# Mutating a minibinder against a Pedobacter YceI-like protein

The target is the lipid/polyisoprenoid-binding YceI-like domain-containing protein from Pedobacter sp. KBW06, possibly just one domain of it: MSMTKSNCYSGNFLHSTGILMYAAIAIGCNQSNNTSQPPPALTSKNLYVVYDSVKVHWTAFKTTSKIAVKGTFTNIELKGIKDGQSLKQVLNGSFFTISVSNIFSNNEIRDLRLKTIFFGAMKNPEVISGTLHYKNDIPYLYLKINGIAKEVPLETSFKNNRLKLKASIQLLDFNAVKALAALNAVCFEQHKGADGISKIWDEVEVVGTVLFSDKRQIHN

The starting minibinder has 68 residues: SFEDLSKEEQYHVLRGEQKELIDDIVSIEAMLVNPGNLSEAEIARLKKKLPELQEELAITEEMIPAVQ

Folding the sequences together gives this model.
């Protein structure tokens, strides 16, 4: 008998994807302190988000062997970006929104199942949102899913003007039991591994990336 | 390709496809009963897709004994 009840829990990942979008927020301002500095070489430059570079990837897991299911969101709205010479100055207090209809896993039936069944069982089912803030120079994401706001720590790296943010989300922390059960009811068979045991992981890994430029970007 | 796989590997591929088809059919049936925020175009695509998946499932289930 099949033990898999979790093949469709690929949507476990979807809630956390919007979190990392925060770190990807763009800002426009051109009046930096650097314009008042004489030559030579003042080294600090403003950081400007390259809007078209914003990517968010989510990974959810199924079966006892923890098989990955991956996807993205195809459009992210960013606001509250500021001018600054550090990531904190640019990103602190910024926020994002994602329409759930922008979920993409390269499988139309999965995307519609996630939109209508998984998210449809949540409070505020049409949008994912959150805010980014710094506490003692450490970035945290205040994520709202299913009507519940939680602080999520971020792992960060900044290299070659590319910011990478990573979070691990536990969907049960957002009381997503009803949404997970609704998804499980329609994905029962796919989450059985070779051992016949159905395993659904409420862990969702989210990776957001964005490029920064020393030149102001046009954001329409 | 599928033909280059061992019979054991072919069996696992077919069982994986079977499981996905079963869940996709159940999912479409549930979505068509309670369409929620689906557009008319999305509903029409699901209605067209359902019998195609049912036929694929029947074929897949016929193939499973042939590779055992």
């Amino acid at each position: 008998m099949s033990m898999t009840k979790s093949n469709c829990y690929s949507g476990n990942f979807l809630h956390s994807t919007g979190i990392l979008m925060y770190a990807a927020i763009a800002i426009g301002c051109n009046q930096s302190n650097n314009t008042s500095q004489p030559p030579p070489a003042l080294t600090s430059k403003n950081l400007y988000v390259v809007y078209d570079s914003v990517k968010v990837h989510w990974t959810a897991f199924k079966t006892t062997s923890k098989i990955a299911v991956k996807g993205t969101f195809t459009n992210i709205e960013l606001k509250g970006i500021k001018d600054g010479q550090s990531l904190k100055q640019v990103l602190n207090g910024s926020f994002f929104t994602i329409s759930v209809s922008n979920i993409f896993s390269n499988n139309e039936i999965r995307d519609l199942r996630l939109k209508t069944i998984f998210f449809g069982a949540m409070k505020n089912p049409e949008v994912i949102s959150g805010t980014l803030h710094y506490k003692n120079d450490i970035p945290y994401l205040y994520l709202k899913i299913n009507g519940i706001a939680k602080e999520v720590p971020l792992e960060t790296s900044f290299k070659n003007n590319r910011l990478k943010l990573k979070a691990s989300i536990q969907l049960l922390d957002f009381n997503a039991v009803k949404a997970l059960a609704a998804l499980n009811a329609v994905c029962f068979e796919q989450h059985k591994g070779a051992d016949g045991i159905s395993k659904i992981w409420d862990e969702v890994e989210v990776v957001g990336t964005v490029l920064f430029s020393d030149k102001r970007q046009i954001h329409n | 390709s599928f033909e280059d796989l061992s019979k054991e590997e072919q069996y696992h591929v077919l069982r994986g496809e079977q499981k996905e088809l079963i869940d996709d059919i159940v999912s479409i049936e549930a979505m068509l009963v309670n369409p929620g925020n689906l557009s008319e175009a999305e509903i029409a695509r699901l209605k067209k897709k359902l019998p195609e998946l049912q036929e694929e499932l029947a074929i897949t289930e016929e193939m499973i004994p042939a590779v055992q």

The binder's first helix lies against two mostly helical stretches of the target, E108 to I117 and V186 to Q190. The following loop and second helix also reach the first stretch, which mixes hydrophobic and charged side chains. All structures and binding changes here are computed, not measured.

Each step mutates the baseline, meaning the best design so far.

## Step 1: D23G

D23, in the first helix, touches target V186, C187, E189 and Q190, and hydrogen-bonds to Q190 and the backbone from F188 to Q190. With glycine here, the binder is predicted to bind far more strongly, and D23G joins the baseline.

G23 only grazes the target. Binder E20 gains a hydrogen bond to target Q190, while binder S27 loses one to target V186. Possibly, burying the aspartate's charge costs more than its hydrogen bonds repay.

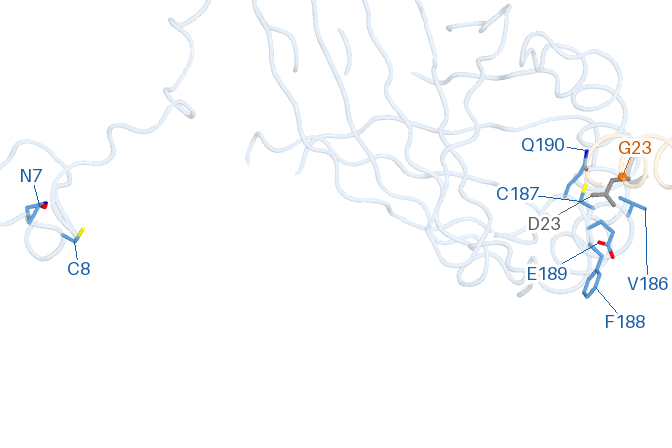
D23G, with the old side chain gray, the new residue orange and target residues, including V186 to Q190, blue. The close-ups each come from a single predicted structure, whose polar contacts are dashed; the discussion ignores those that don't recur across predictions.

## Step 2: D24Q/A30M

D24 touches target I109 and forms a salt bridge with R113, while A30 brushes target I117 and V186. This variant's predicted affinity sinks far below the baseline.

No reliable pose emerges. Losing the salt bridge or crowding position 30 could each be responsible.

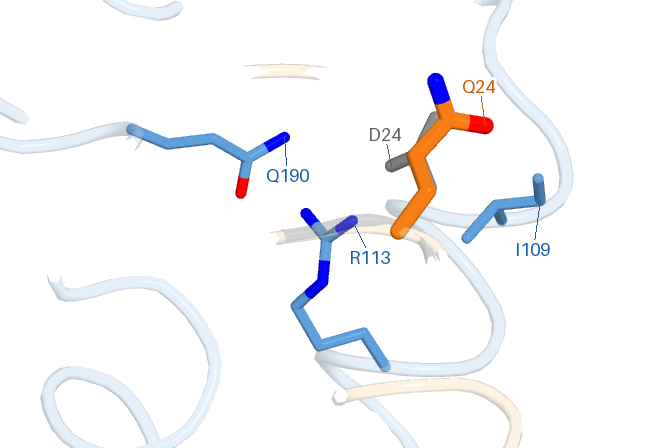
D24Q laid onto the earlier pose, beside target I109, R113 and Q190.

## Step 3: K19Q/I28F

In the first helix, K19 rests against target E189, and I28 against target I109. Relative to the baseline, the pair greatly weakens the modelled association.

The binder cannot be placed with confidence. Phenylalanine may be too bulky, or the lysine's charge may matter beside the target's glutamate.

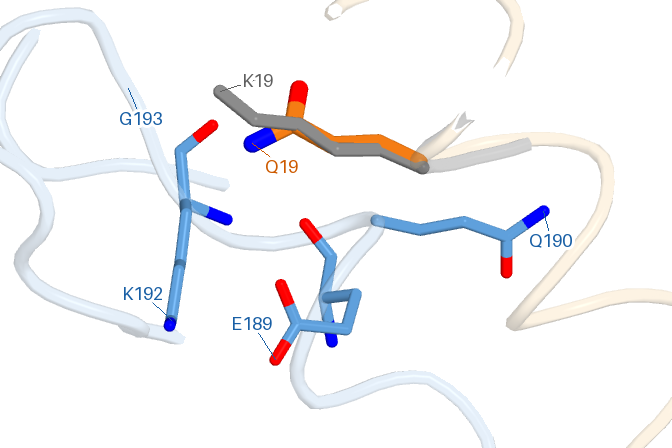
K19Q laid onto the earlier pose, near target E189, Q190, K192 and G193.

## Step 4: N37S

Loop residue N37 only skims target K115, T116 and E126. The prediction for serine is roughly affinity-neutral, so the baseline keeps N37.

S37 lightly touches target K115. Exchanging small polar residues at the rim probably changes little.

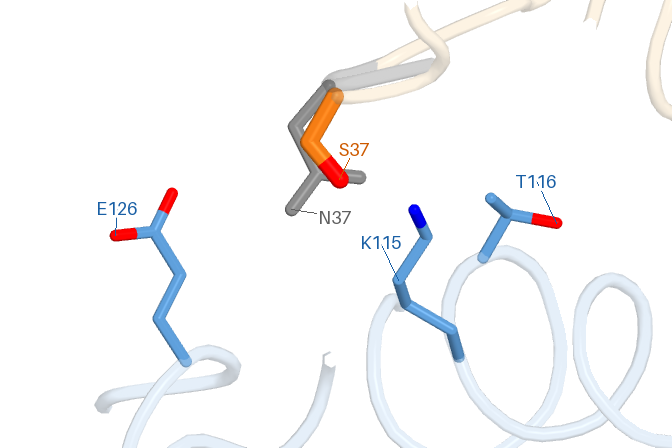
N37S with target K115, T116 and E126.

## Step 5: A30V/K49R

A30 scarcely reaches target I117 and V186, and K49, in the second helix, leans on target I109. According to the model, the pair likely enhances binding, and both mutations are carried forward.

V30 now sits against both hydrophobic residues, whereas R49 only brushes I109. Better filling at position 30 is the likelier explanation, though neither mutation is tested alone.

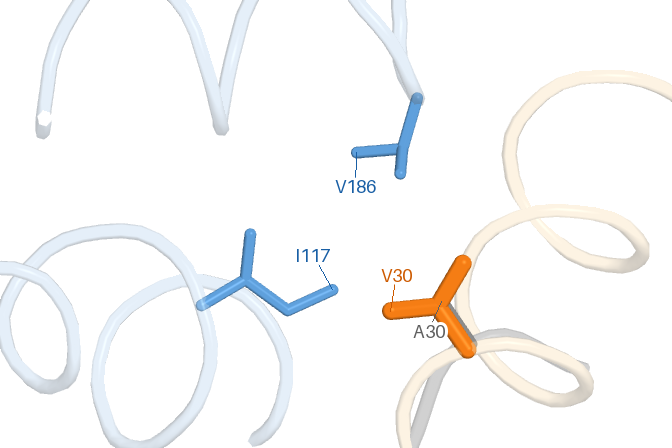
A30V with target I117 and V186.

## Step 6: K19R/L46Y

K19 contacts target E189, and L46, in the second helix, meets target L112. The binder with both mutations is a far weaker predicted hit than the baseline.

There is no trustworthy pose to inspect. Arginine preserves the charge, which casts suspicion on the bulky tyrosine, but the effects cannot be separated.

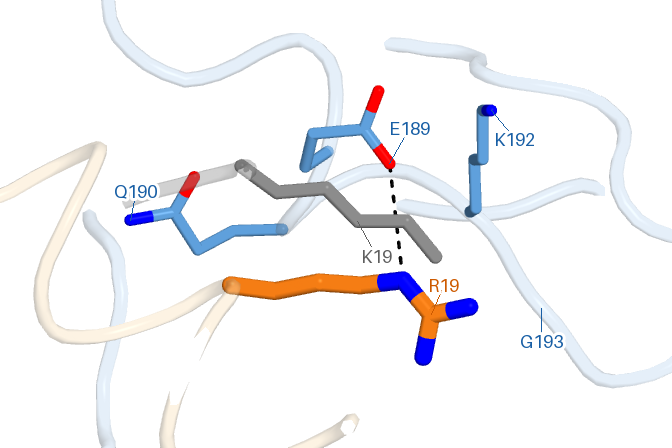
K19R with target E189, Q190, K192 and G193.

## Step 7: E20L

E20, in the first helix, forms a salt bridge with target K62 and hydrogen-bonds to Q190. If it becomes leucine, the binder is expected to bind less strongly.

L20 touches target S2 and Q190 and keeps a backbone hydrogen bond to Q190. That packing apparently cannot replace the carboxylate's polar interactions.

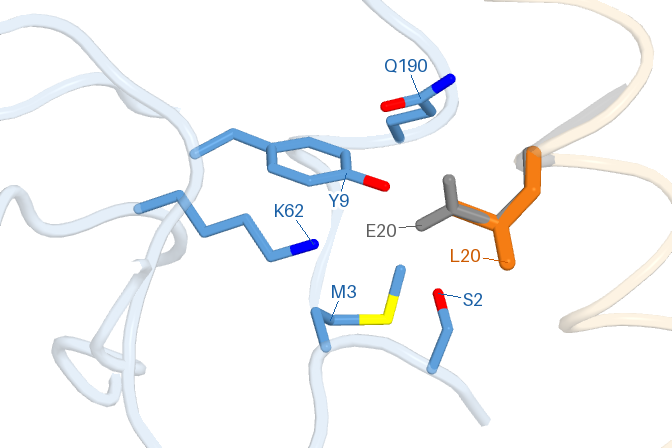
E20L with target S2, M3, Y9, K62 and Q190.

## Step 8: I22E/M31G

In the first helix, I22 lies against target E189, while M31 spans target L112, R113, T116 and I117. The variant's computed affinity falls below the baseline.

The pose shifts, leaving E22 without a steady partner and G31 just grazing target L112 and T116. New contacts, including a salt bridge from binder K19 to target E189, seem not to compensate for the lost hydrophobic packing.

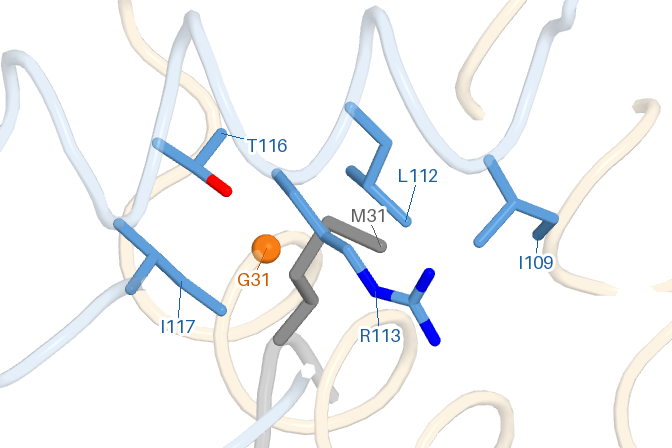
M31G with target I109, L112, R113, T116 and I117.

## Step 9: V26E/R49E

V26, in the first helix, touches target V186, and R49 brushes target I109. Compared with the baseline, these mutations weaken the predicted association.

E26 still meets V186, but brings a charge to a hydrophobic contact. E49 sits near target E108, where repulsion is plausible. Binder L38 also loses its hold on target L112 and T116.

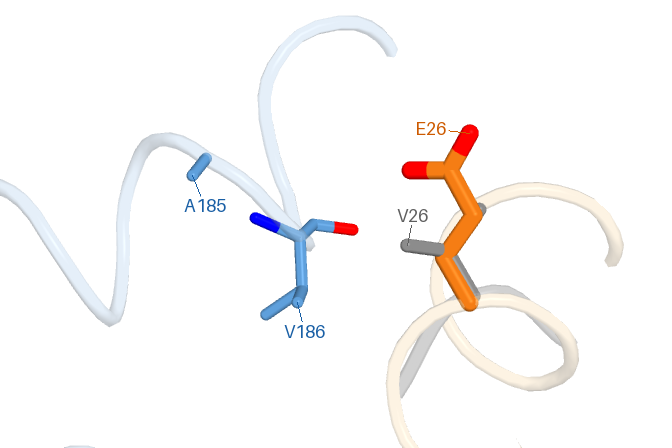
V26E with target A185 and V186.

## Step 10: L38Y/E42K

Loop residue L38 covers target L112 and T116. E42, in the second helix, touches target L112 and forms a salt bridge with K115. The model marks the pair as affinity-reducing.

The binder adopts a different pose, in which neither new residue makes lasting contact. Charge reversal beside K115 or a poorly fitting tyrosine could explain the move.

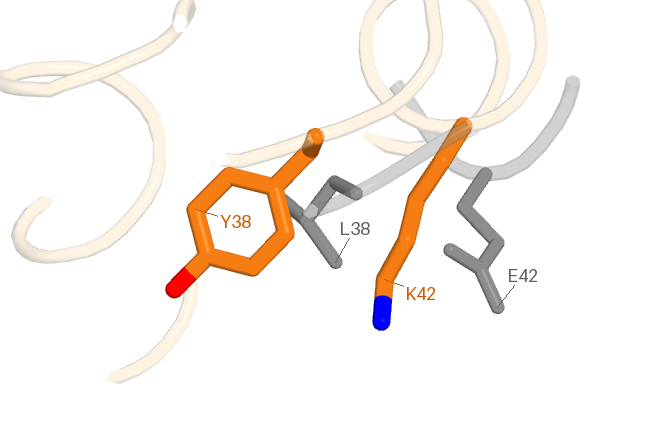
L38Y/E42K, with the old binder laid onto the new pose and no target residue near enough to draw.

## Step 11: I22S

I22 rests on target E189. From what the model says, serine likely diminishes binding by a large margin.

S22 has no stable target contact. As with E22 earlier, a polar replacement loses the packing, suggesting that nonpolar bulk matters here. The contacts do not explain why this loss exceeds that of I22E/M31G.

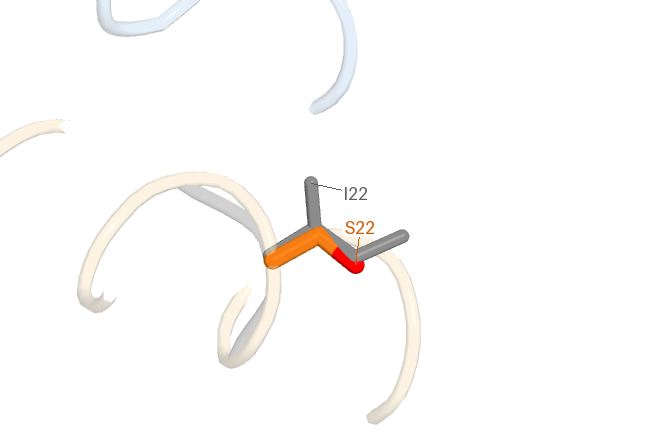
I22S, with the old binder laid onto the new pose and no target residue within drawing range.

## Step 12: D24N/R49E

In the current baseline, D24 touches target I109, pairs with R113 and hydrogen-bonds to Q190, while R49 grazes target I109. This variant is a much weaker hit in the prediction.

N24 keeps the I109 contact but trades the salt bridge for a hydrogen bond, and E49 again approaches target E108. The pose shifts, and binder E20 loses its side-chain bonds to target K62 and Q190. Both charge changes may contribute.

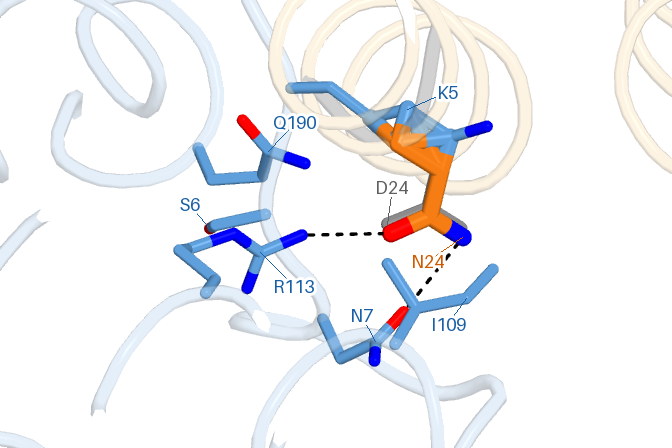
D24N near target I109, R113 and Q190, with the old binder laid onto the new pose.

## Step 13: K19N/E42I

K19 lies against target E189, and E42 engages target L112 and K115. With both replaced, the binder is predicted to bind far less strongly.

N19 still touches E189 and adds a hydrogen bond to its backbone. I42 retains the L112 contact but cannot form the K115 salt bridge, and binder M31 and L38 lose some packing. Removing either charge could be the cause.

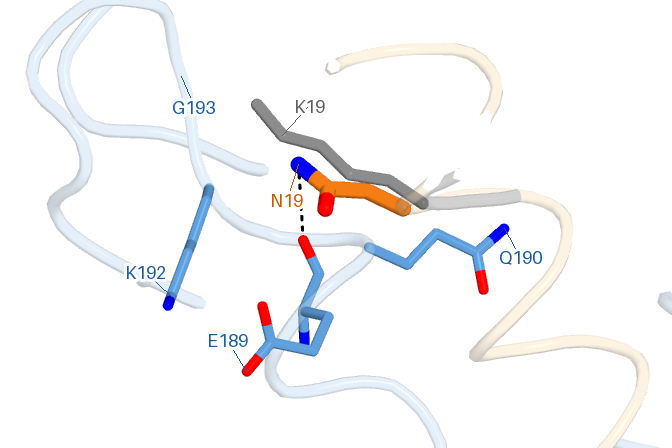
K19N with target E189, Q190, K192 and G193.

## Step 14: V30I

V30 nestles against target I117 and V186. With isoleucine, the modelled affinity drops far below the baseline.

I30 keeps only the I117 contact, and binder M31 comes away from target R113. The space seems too tight for an extra carbon, which would also fit the result for D24Q/A30M.

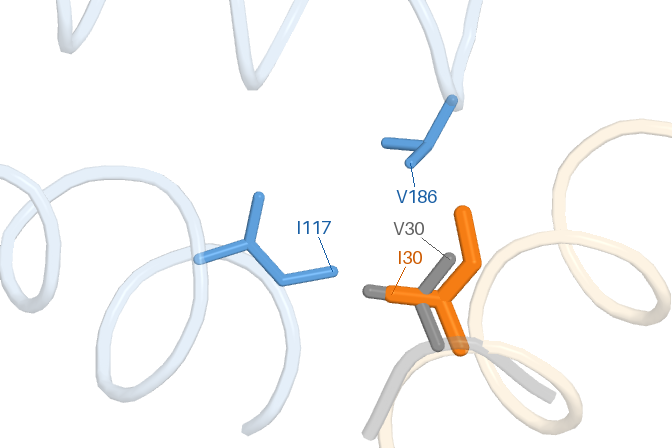
V30I with target I117 and V186.

## Step 15: G16D/V26I

G16, in the first helix, has no regular target partner, while V26 meets target V186. Relative to the baseline, the pair strengthens the predicted association, and both mutations are kept.

D16 makes no steady contact either, I26 stays on V186, and binder K19 gains a hydrogen bond to the backbone of target K192. Replacing glycine may steady the helix, or isoleucine may fit more snugly, but neither effect is isolated.

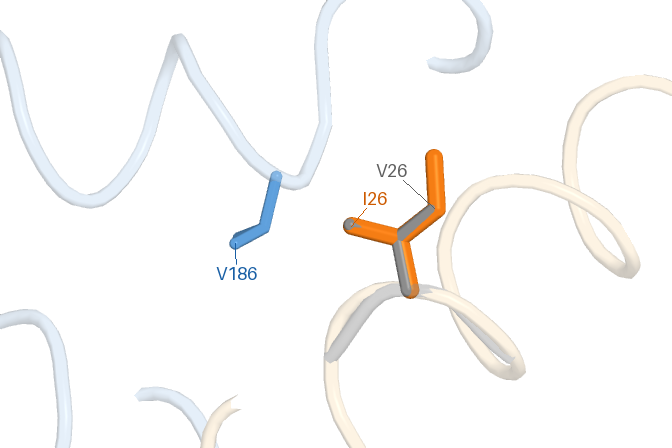
V26I with target V186.

## Step 16: D24H

D24 sits against target I109 and holds its salt bridge with R113. Histidine is computed to be strongly affinity-reducing and is not kept.

The model finds no dependable pose. Every variant that removes this negative charge fares much worse, and this single mutation points most directly to a need for aspartate opposite R113.

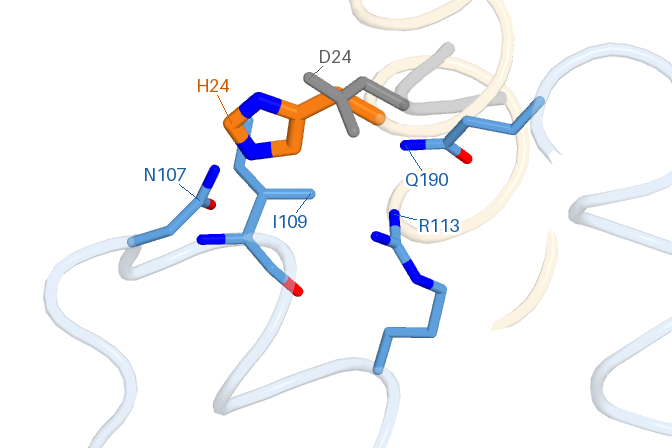
D24H laid onto the earlier pose, near target N107, I109, R113 and Q190.

## The resulting design

The best design comes from step 15 and carries G16D/D23G/V26I/A30V/K49R: SFEDLSKEEQYHVLRDEQKELIGDIISIEVMLVNPGNLSEAEIARLKKRLPELQEELAITEEMIPAVQ

Its interface is modelled with confidence, and its predicted binding is far stronger than that of the starting design.

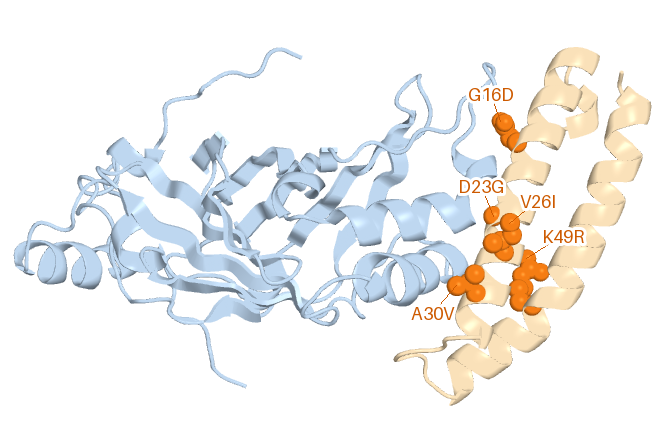
The final complex, with the target pale blue, the binder pale orange and the changed side chains as orange spheres.

## What this target wants from a binder

The predictions favor closely fitted aliphatic side chains. Binder I26 and V30 cover target V186, with V30 also reaching I117, and binder I22 rests on target E189. Binder I28 meets target I109, while binder M31, L38 and L46 gather around target L112. Size matters: glycine is much preferred to aspartate at position 23, as is valine to isoleucine at position 30.

Around that packing, the predictions favor complementary polar groups, most clearly binder D24 opposite target R113 and binder E20 beside target Q190. Binder S27 also hydrogen-bonds to target R113, binder K19 reaches target E189 and K192, and binder E42 and R45 pair with target K115 and E108 respectively, though none of these is tested alone. Binder position 37 tolerates serine.

The single mutations argue against replacing D24, putting leucine at 20, putting serine at 22 or going larger than valine at 30. With less certainty, the paired mutations argue against glutamate at 22, 26 or 49, aromatic rings at 28, 38 or 46, stripping the side chain from M31, and removing the charge at 19 or 42.